# Fitting a minibinder to the strands of a Bacteroides phosphoesterase

Exposed beta strands pose a double chemical problem: their backbone groups need hydrogen-bond partners, while their nonpolar side chains need shelter from water. Here an 84-residue minibinder meets such a site on a calcineurin-like phosphoesterase domain-containing protein from Bacteroides. All structures and binding effects below come from computation, not from experiment.

Target sequence: MRYYLEYKMNHSNTFSLSFPEAKTIIVSGDIHGDFNQLVFKLCIQYKLTDTLLIVAGDCGFGFEKKEYYEQMVRRNTKRMNQANNWIVFVRGNHDNPVYFEGTTFSYKRFIAVPDYTILQACNHSILCVGGAISIDRNYRINE

Starting binder: MEKINFNPVNSEEEIKEAIKSAEGIEEYSKEEIERIFEIAKEHLEEYKKERIEKGLDPNKKNYLYVYPEFSKGFVIEGYEGDED

Modelled complex:
């Protein structure tokens, strides 16, 4: 079943999504179509809950038929619901952009967002530019 | 242990610095960078308005984050949310 997102259209005609229940934000780079492995790592291997995962590299959309991605969602939605996790996909340079039009691939726990979408979670705002993604050099993880 | 640091912003100057320091920003056109700035600026204004409506401090900084393109594989980079 497709999830209807609570999109807000602001003055610059961009979309905004809010995840008020998320307690953690994590980031993944390129997954290259390994969607099932991504869910396994998030929910089973690392046992994360209440987590917004943002995929900020090439996702792998467009290398399979549409039904493949729909089956991936159906296969994994129960587990994502139980963990209260979300995955947001930001367009990579090699992804088919059709999937990132805002309504084309938009499910409760799996959302491919348009370029320039703002995500709000954990009192953070994240601008999802698409294509090229930069990191502040002060950004550090477990070092 | 260091926390993951995003670029907290509460002013146009801080937004400019966050955008300017973003890795890979040179791949974007001047027009695209101006669009990013205007979107971030509009969002900051809405963020402050919403905090005022909720009776919260409008000067609590917000974060701007642009995702790393060059993270590889299943890299999990954790960040715990701030409390008000």

The binder lays strands beside target Ile25 to Val27 and Ser125 to Leu127, and its second helix covers target Tyr116 and Ile118. Each round mutates the parent sequence, meaning the best binder so far, and is compared with it.

## The loops and the second helix

Round 1 changes tyrosine 28 to lysine and glutamate 77 to isoleucine, both in loops. The model predicts impaired binding. In the parent, Tyr28 rests against target Val129 and Ala132 and hydrogen-bonds to the backbone at Gly130 and Ala132, while Glu77 pairs its backbone with target Val27. The variant cannot be placed reliably, so neither mutation can be singled out, and both are dropped.

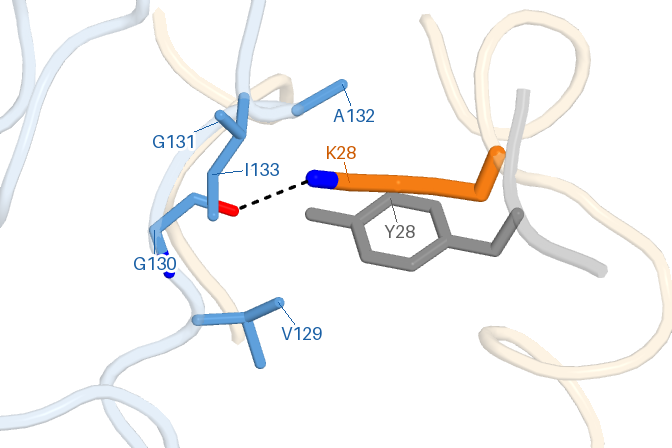
Tyrosine 28 to lysine near target Val129 to Ile133, with the old side chain gray, the new one orange and target residues blue. Dashes in these pictures mark polar contacts in a single prediction; the description keeps to bonds found in a majority of the models.

Round 2 changes asparagine 62 to arginine and glutamate 69 to lysine, also in loops. Predicted binding goes up. Asn62 hydrogen-bonds to target Ser125; the longer Arg62 keeps that bond, adds one to Gln120 and lies against Asn123 and His124. Lys69 gives up the glutamate's contact with target Ile133. Arginine's reach may explain the gain, but the pose also shifts. Both mutations enter the parent sequence.

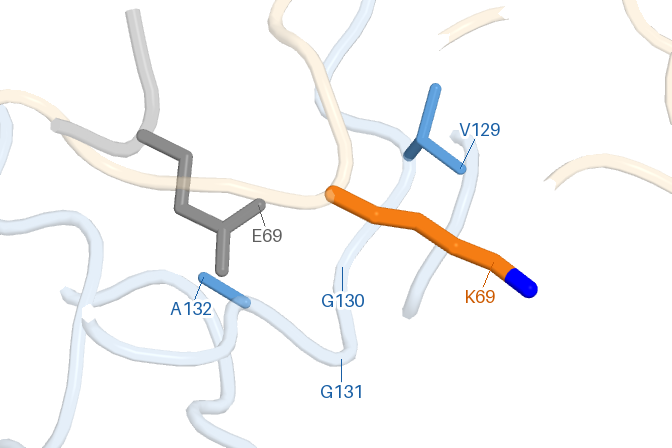
Glutamate 69 to lysine near target Val129 to Ala132, with the old binder laid onto the new pose.

Round 3 changes histidine 43 to phenylalanine in the second helix. The variant looks like a far worse binder in the model. His43 fits against target Ile118, Gln120 and Ser125 and hydrogen-bonds to the serine. Phenylalanine is larger and cannot make that bond, which may be why no dependable pose emerges. Histidine stays.

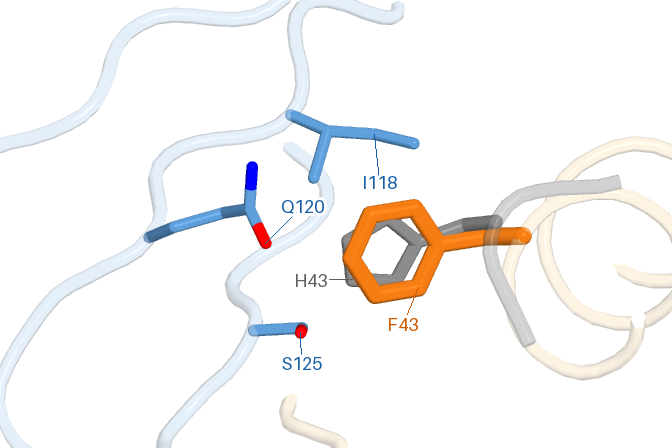
Histidine 43 to phenylalanine beside target Ile118, Gln120 and Ser125.

## Around the binder's strands

Round 4 changes tyrosine 67 to phenylalanine, just past the second strand. The model reports improved binding. Tyr67 sits among target Val27, Ile54, Ala56 and Ile126, its backbone bonded to Leu127. Phe67 keeps all this, reaches Val90 and Cys128, and adds a backbone bond to Val129. The hydroxyl is probably a burden in such nonpolar surroundings. Phe67 is carried forward.

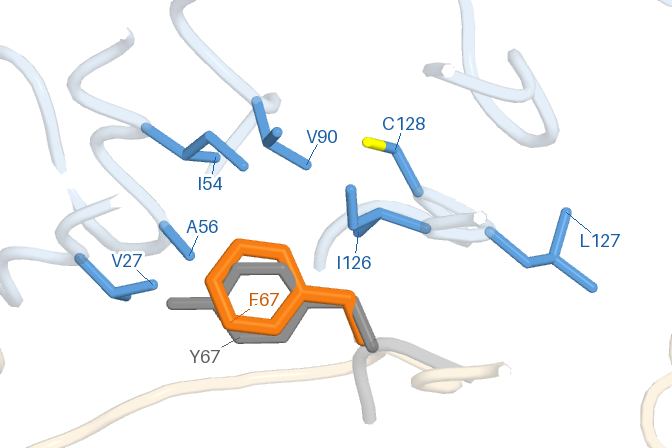
Tyrosine 67 to phenylalanine among target Val27, Ile54, Ala56, Val90 and Ile126 to Cys128.

Round 5 changes valine 75 to asparagine in the third strand and glycine 81 to asparagine in the tail. Computed binding goes down. Val75 only grazes target Ile25 to Val27, and neither asparagine finds a stable partner. The pose shifts, and binder Tyr28 loses its bond to target Gly130. Asparagine favors strands less than valine does, which could contribute. The parent is kept.

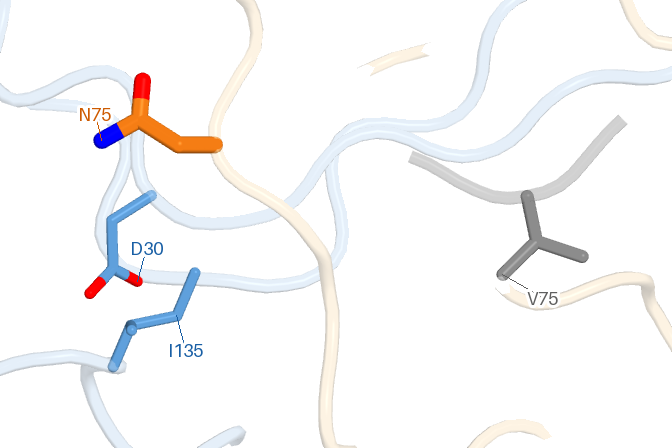
Valine 75 to asparagine with target Asp30 and Ile135, the old binder laid onto the new pose.

## The helix face over target Tyr116

Round 6 changes arginine 35 to lysine. The variant looks neither better nor worse in the prediction. Both side chains lean on target Tyr116, suggesting that either long, flexible, positive residue can cover the ring. Arg35 remains.

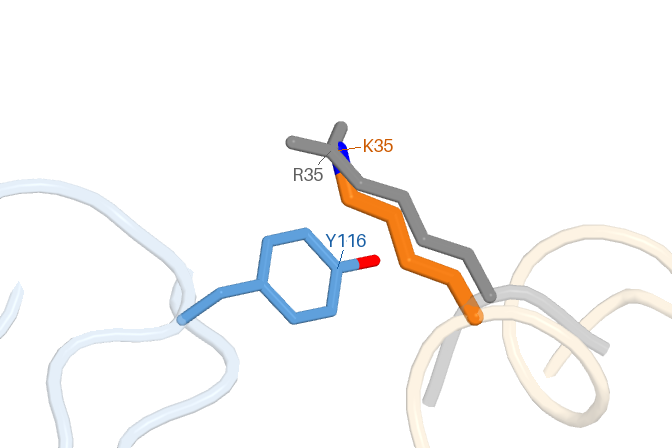
Arginine 35 to lysine beside target Tyr116.

Round 7 changes arginine 35 to phenylalanine and, in the tail, glutamate 83 to leucine. Model output indicates impaired binding. Phe35 still meets target Tyr116, but Leu83 largely loses the glutamate's contact with target Asn123, and the pose moves. Binder Tyr28 and Glu32 actually gain contacts, so the decline has no clear explanation. Neither mutation is kept.

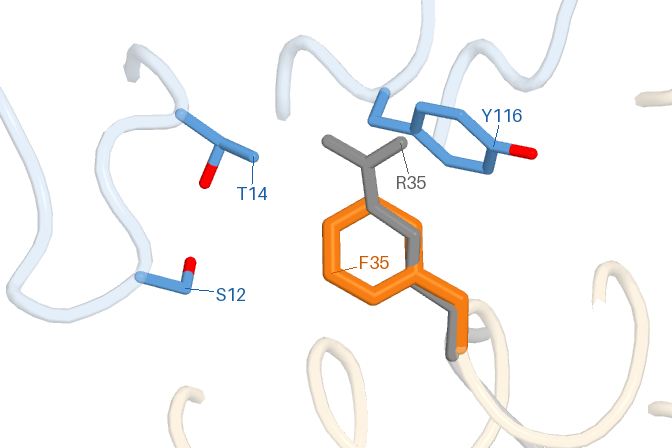
Arginine 35 to phenylalanine near target Ser12, Thr14 and Tyr116.

Round 8 changes isoleucine 39 to phenylalanine, histidine 43 to phenylalanine and glycine 81 to histidine. Predicted binding falls steeply. Ile39 nestles among target Thr14, Tyr116, Ile118 and Leu127, near the bond from His43 to target Ser125; Gly81 has no lasting contact. The variant has no trustworthy pose and is discarded. Phe43 alone does similar damage, so this says little about the other mutations.

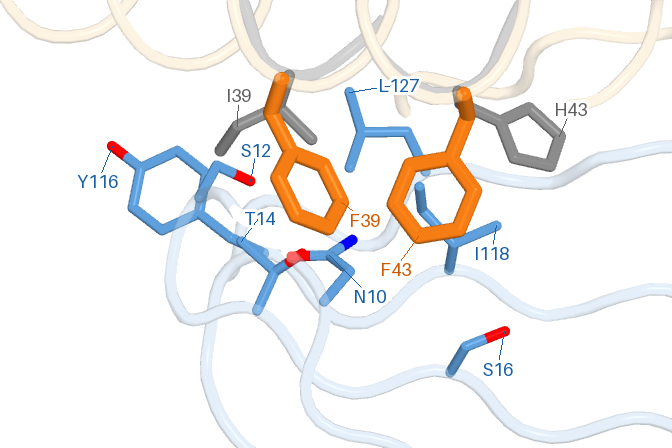
Isoleucine 39 and histidine 43 to phenylalanine near target Thr14, Tyr116, Ile118 and Leu127, with the variant laid onto the earlier pose.

## The second strand and its neighbors

Round 9 changes asparagine 7 to threonine, phenylalanine 67 to tyrosine and glutamate 77 to isoleucine. The modelled variant looks like a much poorer binder and adopts a different pose. Tyr67 leaves most of the nonpolar cluster, touching target Val27 and Tyr139. Position 77 moves from the fringe of target Thr24 to Ile26 over to Ser125 and Leu127, while position 7 stays clear of the target. The result agrees with round 4 without isolating the hydroxyl. The parent stands.

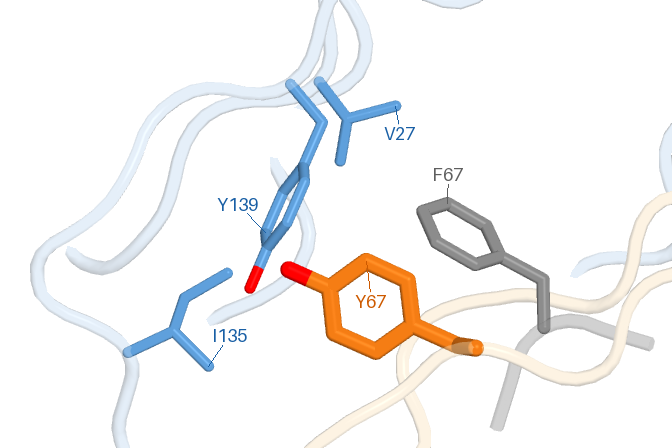
Phenylalanine 67 to tyrosine with target Val27, Ile135 and Tyr139, the old binder laid onto the new pose.

Round 10 changes lysine 69 to leucine. The model finds binding essentially unaltered. Lys69 merely brushes target Tyr139, whereas Leu69 makes a backbone bond to target Ala56 in a shifted pose. Binder Phe6 trades target His124 and Ile126 for Val27, so gains and losses may cancel. Lys69 stays.

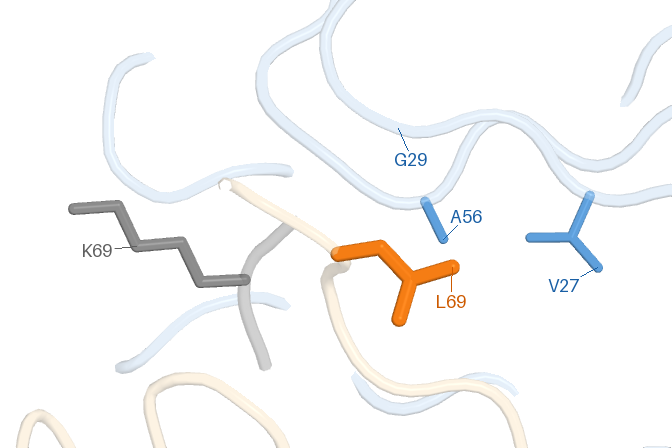
Lysine 69 to leucine near target Val27, Gly29 and Ala56, with the old binder laid onto the new pose.

Round 11 changes leucine 64 to valine in the second strand. Expected binding goes down. Leu64 presses against target Ser125, which the shorter valine hardly reaches. The pose shifts, and binder Tyr28 loses its bond to target Gly130. Reach seems to matter more here than valine's liking for strands, and leucine is retained.

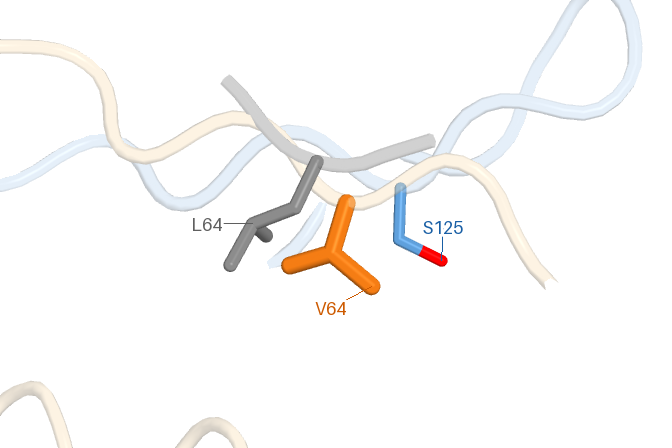
Leucine 64 to valine beside target Ser125.

Round 12 changes tyrosine 47 to isoleucine in the helix, tyrosine 63 to phenylalanine in the strand and phenylalanine 70 to serine in the following loop. The variant looks like a better binder in the model. Ile47 contacts target Ser125, where Tyr47 had no steady partner. Position 63 exchanges its contact with target His124 and backbone bond to Ser125 for side-chain contact with Ser125 and Leu127. Ser70 leaves target Val27 and just skims Asp30. Closer nonpolar cover around Ser125 may help, but the credit cannot be divided. All three join the parent sequence.

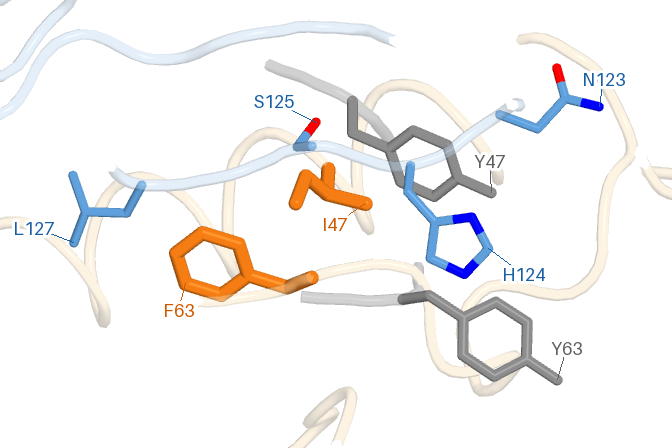
Tyrosine 63 to phenylalanine and tyrosine 47 to isoleucine near target Asn123, His124, Ser125 and Leu127.

## The third strand and outer contacts

Round 13 changes glutamate 27 to lysine, glutamate 80 to threonine and aspartate 82 to glutamate, all in loops. The prediction is impaired binding. Position 27 swaps its hydrogen bond to target Asn93 for contacts with Ser134 and Ile135. Glu82 loses the backbone bond that Asp82 makes to target Asn123, and position 80 remains marginal. The lost polar anchors plausibly outweigh the new contacts, and the parent is unchanged.

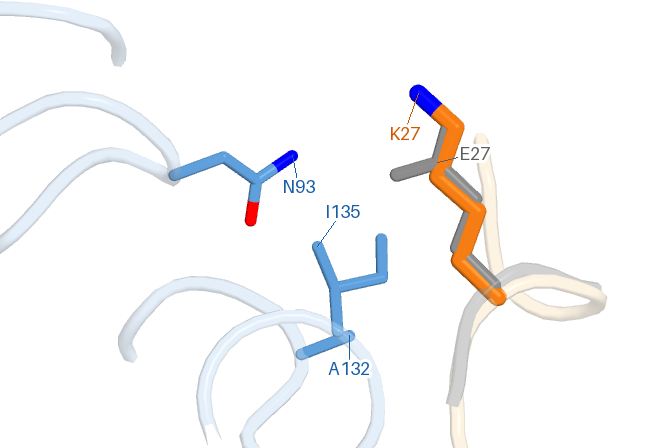
Glutamate 27 to lysine near target Asn93, Ala132 and Ile135.

Round 14 changes valine 75 to asparagine and glycine 81 to asparagine, this time in the newer parent. Computed binding drops sharply. Val75 now lies against target Val27 and pairs with its backbone; Asn75 loses that pairing as the pose shifts. Asn81 preserves the glycine's backbone bond to target Lys23 and adds contact with Cys122, so position 75 is the likelier cause. Both are rejected.

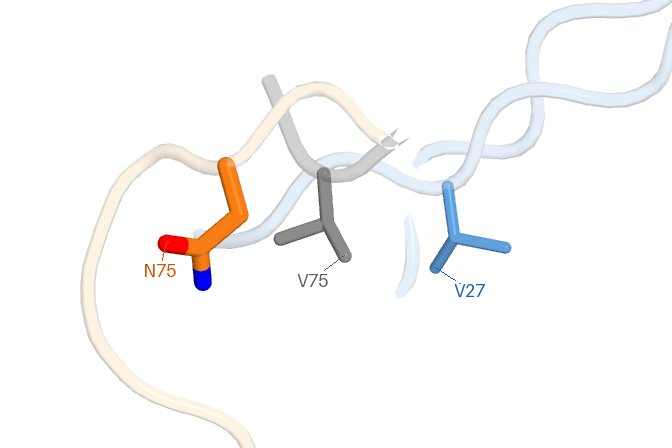
Valine 75 to asparagine beside target Val27.

Round 15 changes arginine 35 to lysine and valine 75 to asparagine. The variant looks far weaker in the model. Lys35 still covers target Tyr116, but Asn75 bonds to the backbone of target Gly29 instead of Val27, and the shifted binder loses its bonds to target Asn93 and Ile133. Since Lys35 is neutral in an earlier parent, suspicion again falls on Asn75. The parent is kept.

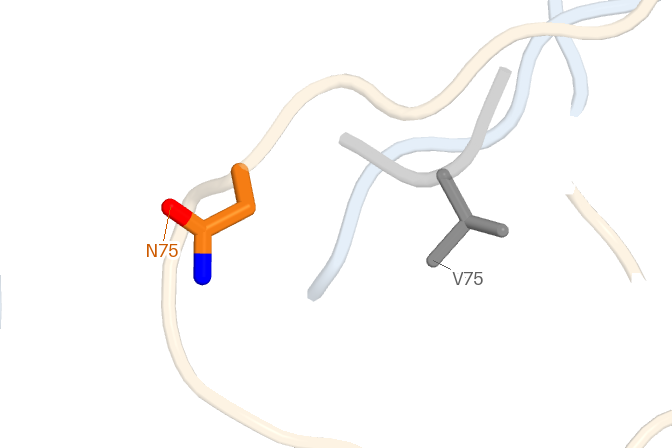
Valine 75 to asparagine, with the old binder laid onto the new pose and no target residue near enough to draw.

## The surface around target Leu127 and Val129

Round 16 changes tyrosine 28 to lysine, isoleucine 36 to leucine and glutamate 42 to aspartate. The model predicts severely impaired binding. In the parent, Tyr28 covers target Val129, Gly131 and Ala132 and bonds to Gly130. On the helix, Ile36 spans target Tyr116 and Val129, while Glu42 grazes His11 and Ser12. As in round 1, a variant bearing Lys28 has no reliable pose, which implicates the lost tyrosine without proving it. None is adopted.

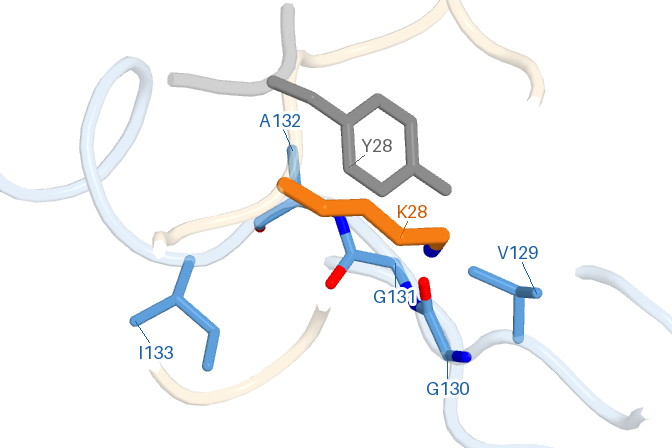
Tyrosine 28 to lysine near target Val129 to Ile133, with the variant laid onto the earlier pose.

Round 17 changes tyrosine 65 to tryptophan, serine 71 to aspartate and aspartate 82 to asparagine. Predicted binding goes down by a wide margin. On the second strand, Trp65 meets target Leu127 more fully than tyrosine does. However, the backbone bonds from position 71 to target Asp30 and from position 82 to target Asn123 disappear. Asp71 may be repelled by Asp30, though no mutation is isolated. The parent stands.

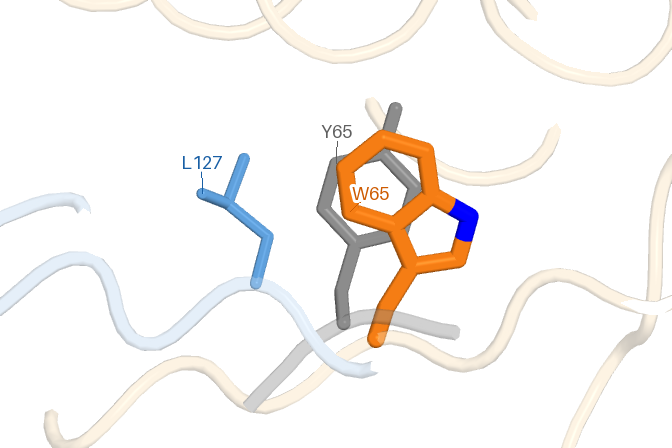
Tyrosine 65 to tryptophan beside target Leu127.

## What this target wants from a binder

The best design comes from round 12 and carries Ile47, Arg62, Phe63, Phe67, Lys69 and Ser70. It is predicted to bind far better than the start, with a confidently modelled interface.

Final binder: MEKINFNPVNSEEEIKEAIKSAEGIEEYSKEEIERIFEIAKEHLEEIKKERIEKGLDPNKKRFLYVFPKSSKGFVIEGYEGDED

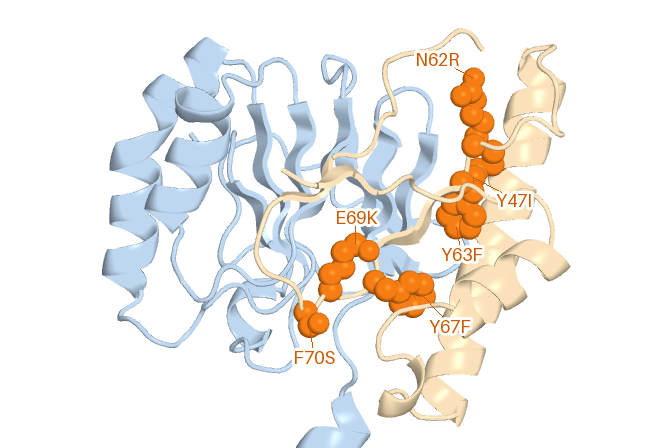
The final complex, with the target pale blue, the binder pale orange and side chains that differ from the start as orange spheres.

The predictions favor backbone pairing along both target strands. Binder Arg62, Leu64 and Val66 pair with target Ser125, Leu127 and Val129, while binder Val75, Glu77 and Gly81 pair with target Val27, Ile25 and Lys23. Nonpolar side chains suit the surfaces alongside: leucine over valine at 64, valine at 75, and Phe74 against target Leu38, Leu42 and Tyr46. Phenylalanine is favored over tyrosine at 67, although in the final model it rests on target Val129 and binder Val66 covers target Ile54 and Ala56.

On the helix, the modelled interface uses Ile36 and Ile39 over target Tyr116, arginine or lysine at 35, and a hydrogen-bonding histidine at 43. Tyr28 supplies both a ring and a hydrogen bond, with Glu27, Ser71 and Asp82 as outer polar anchors.

The predictions argue most directly against phenylalanine at 43, valine at 64 and tyrosine at 67. They also disfavor lysine at 28 and asparagine at 75, though those appear only alongside other mutations.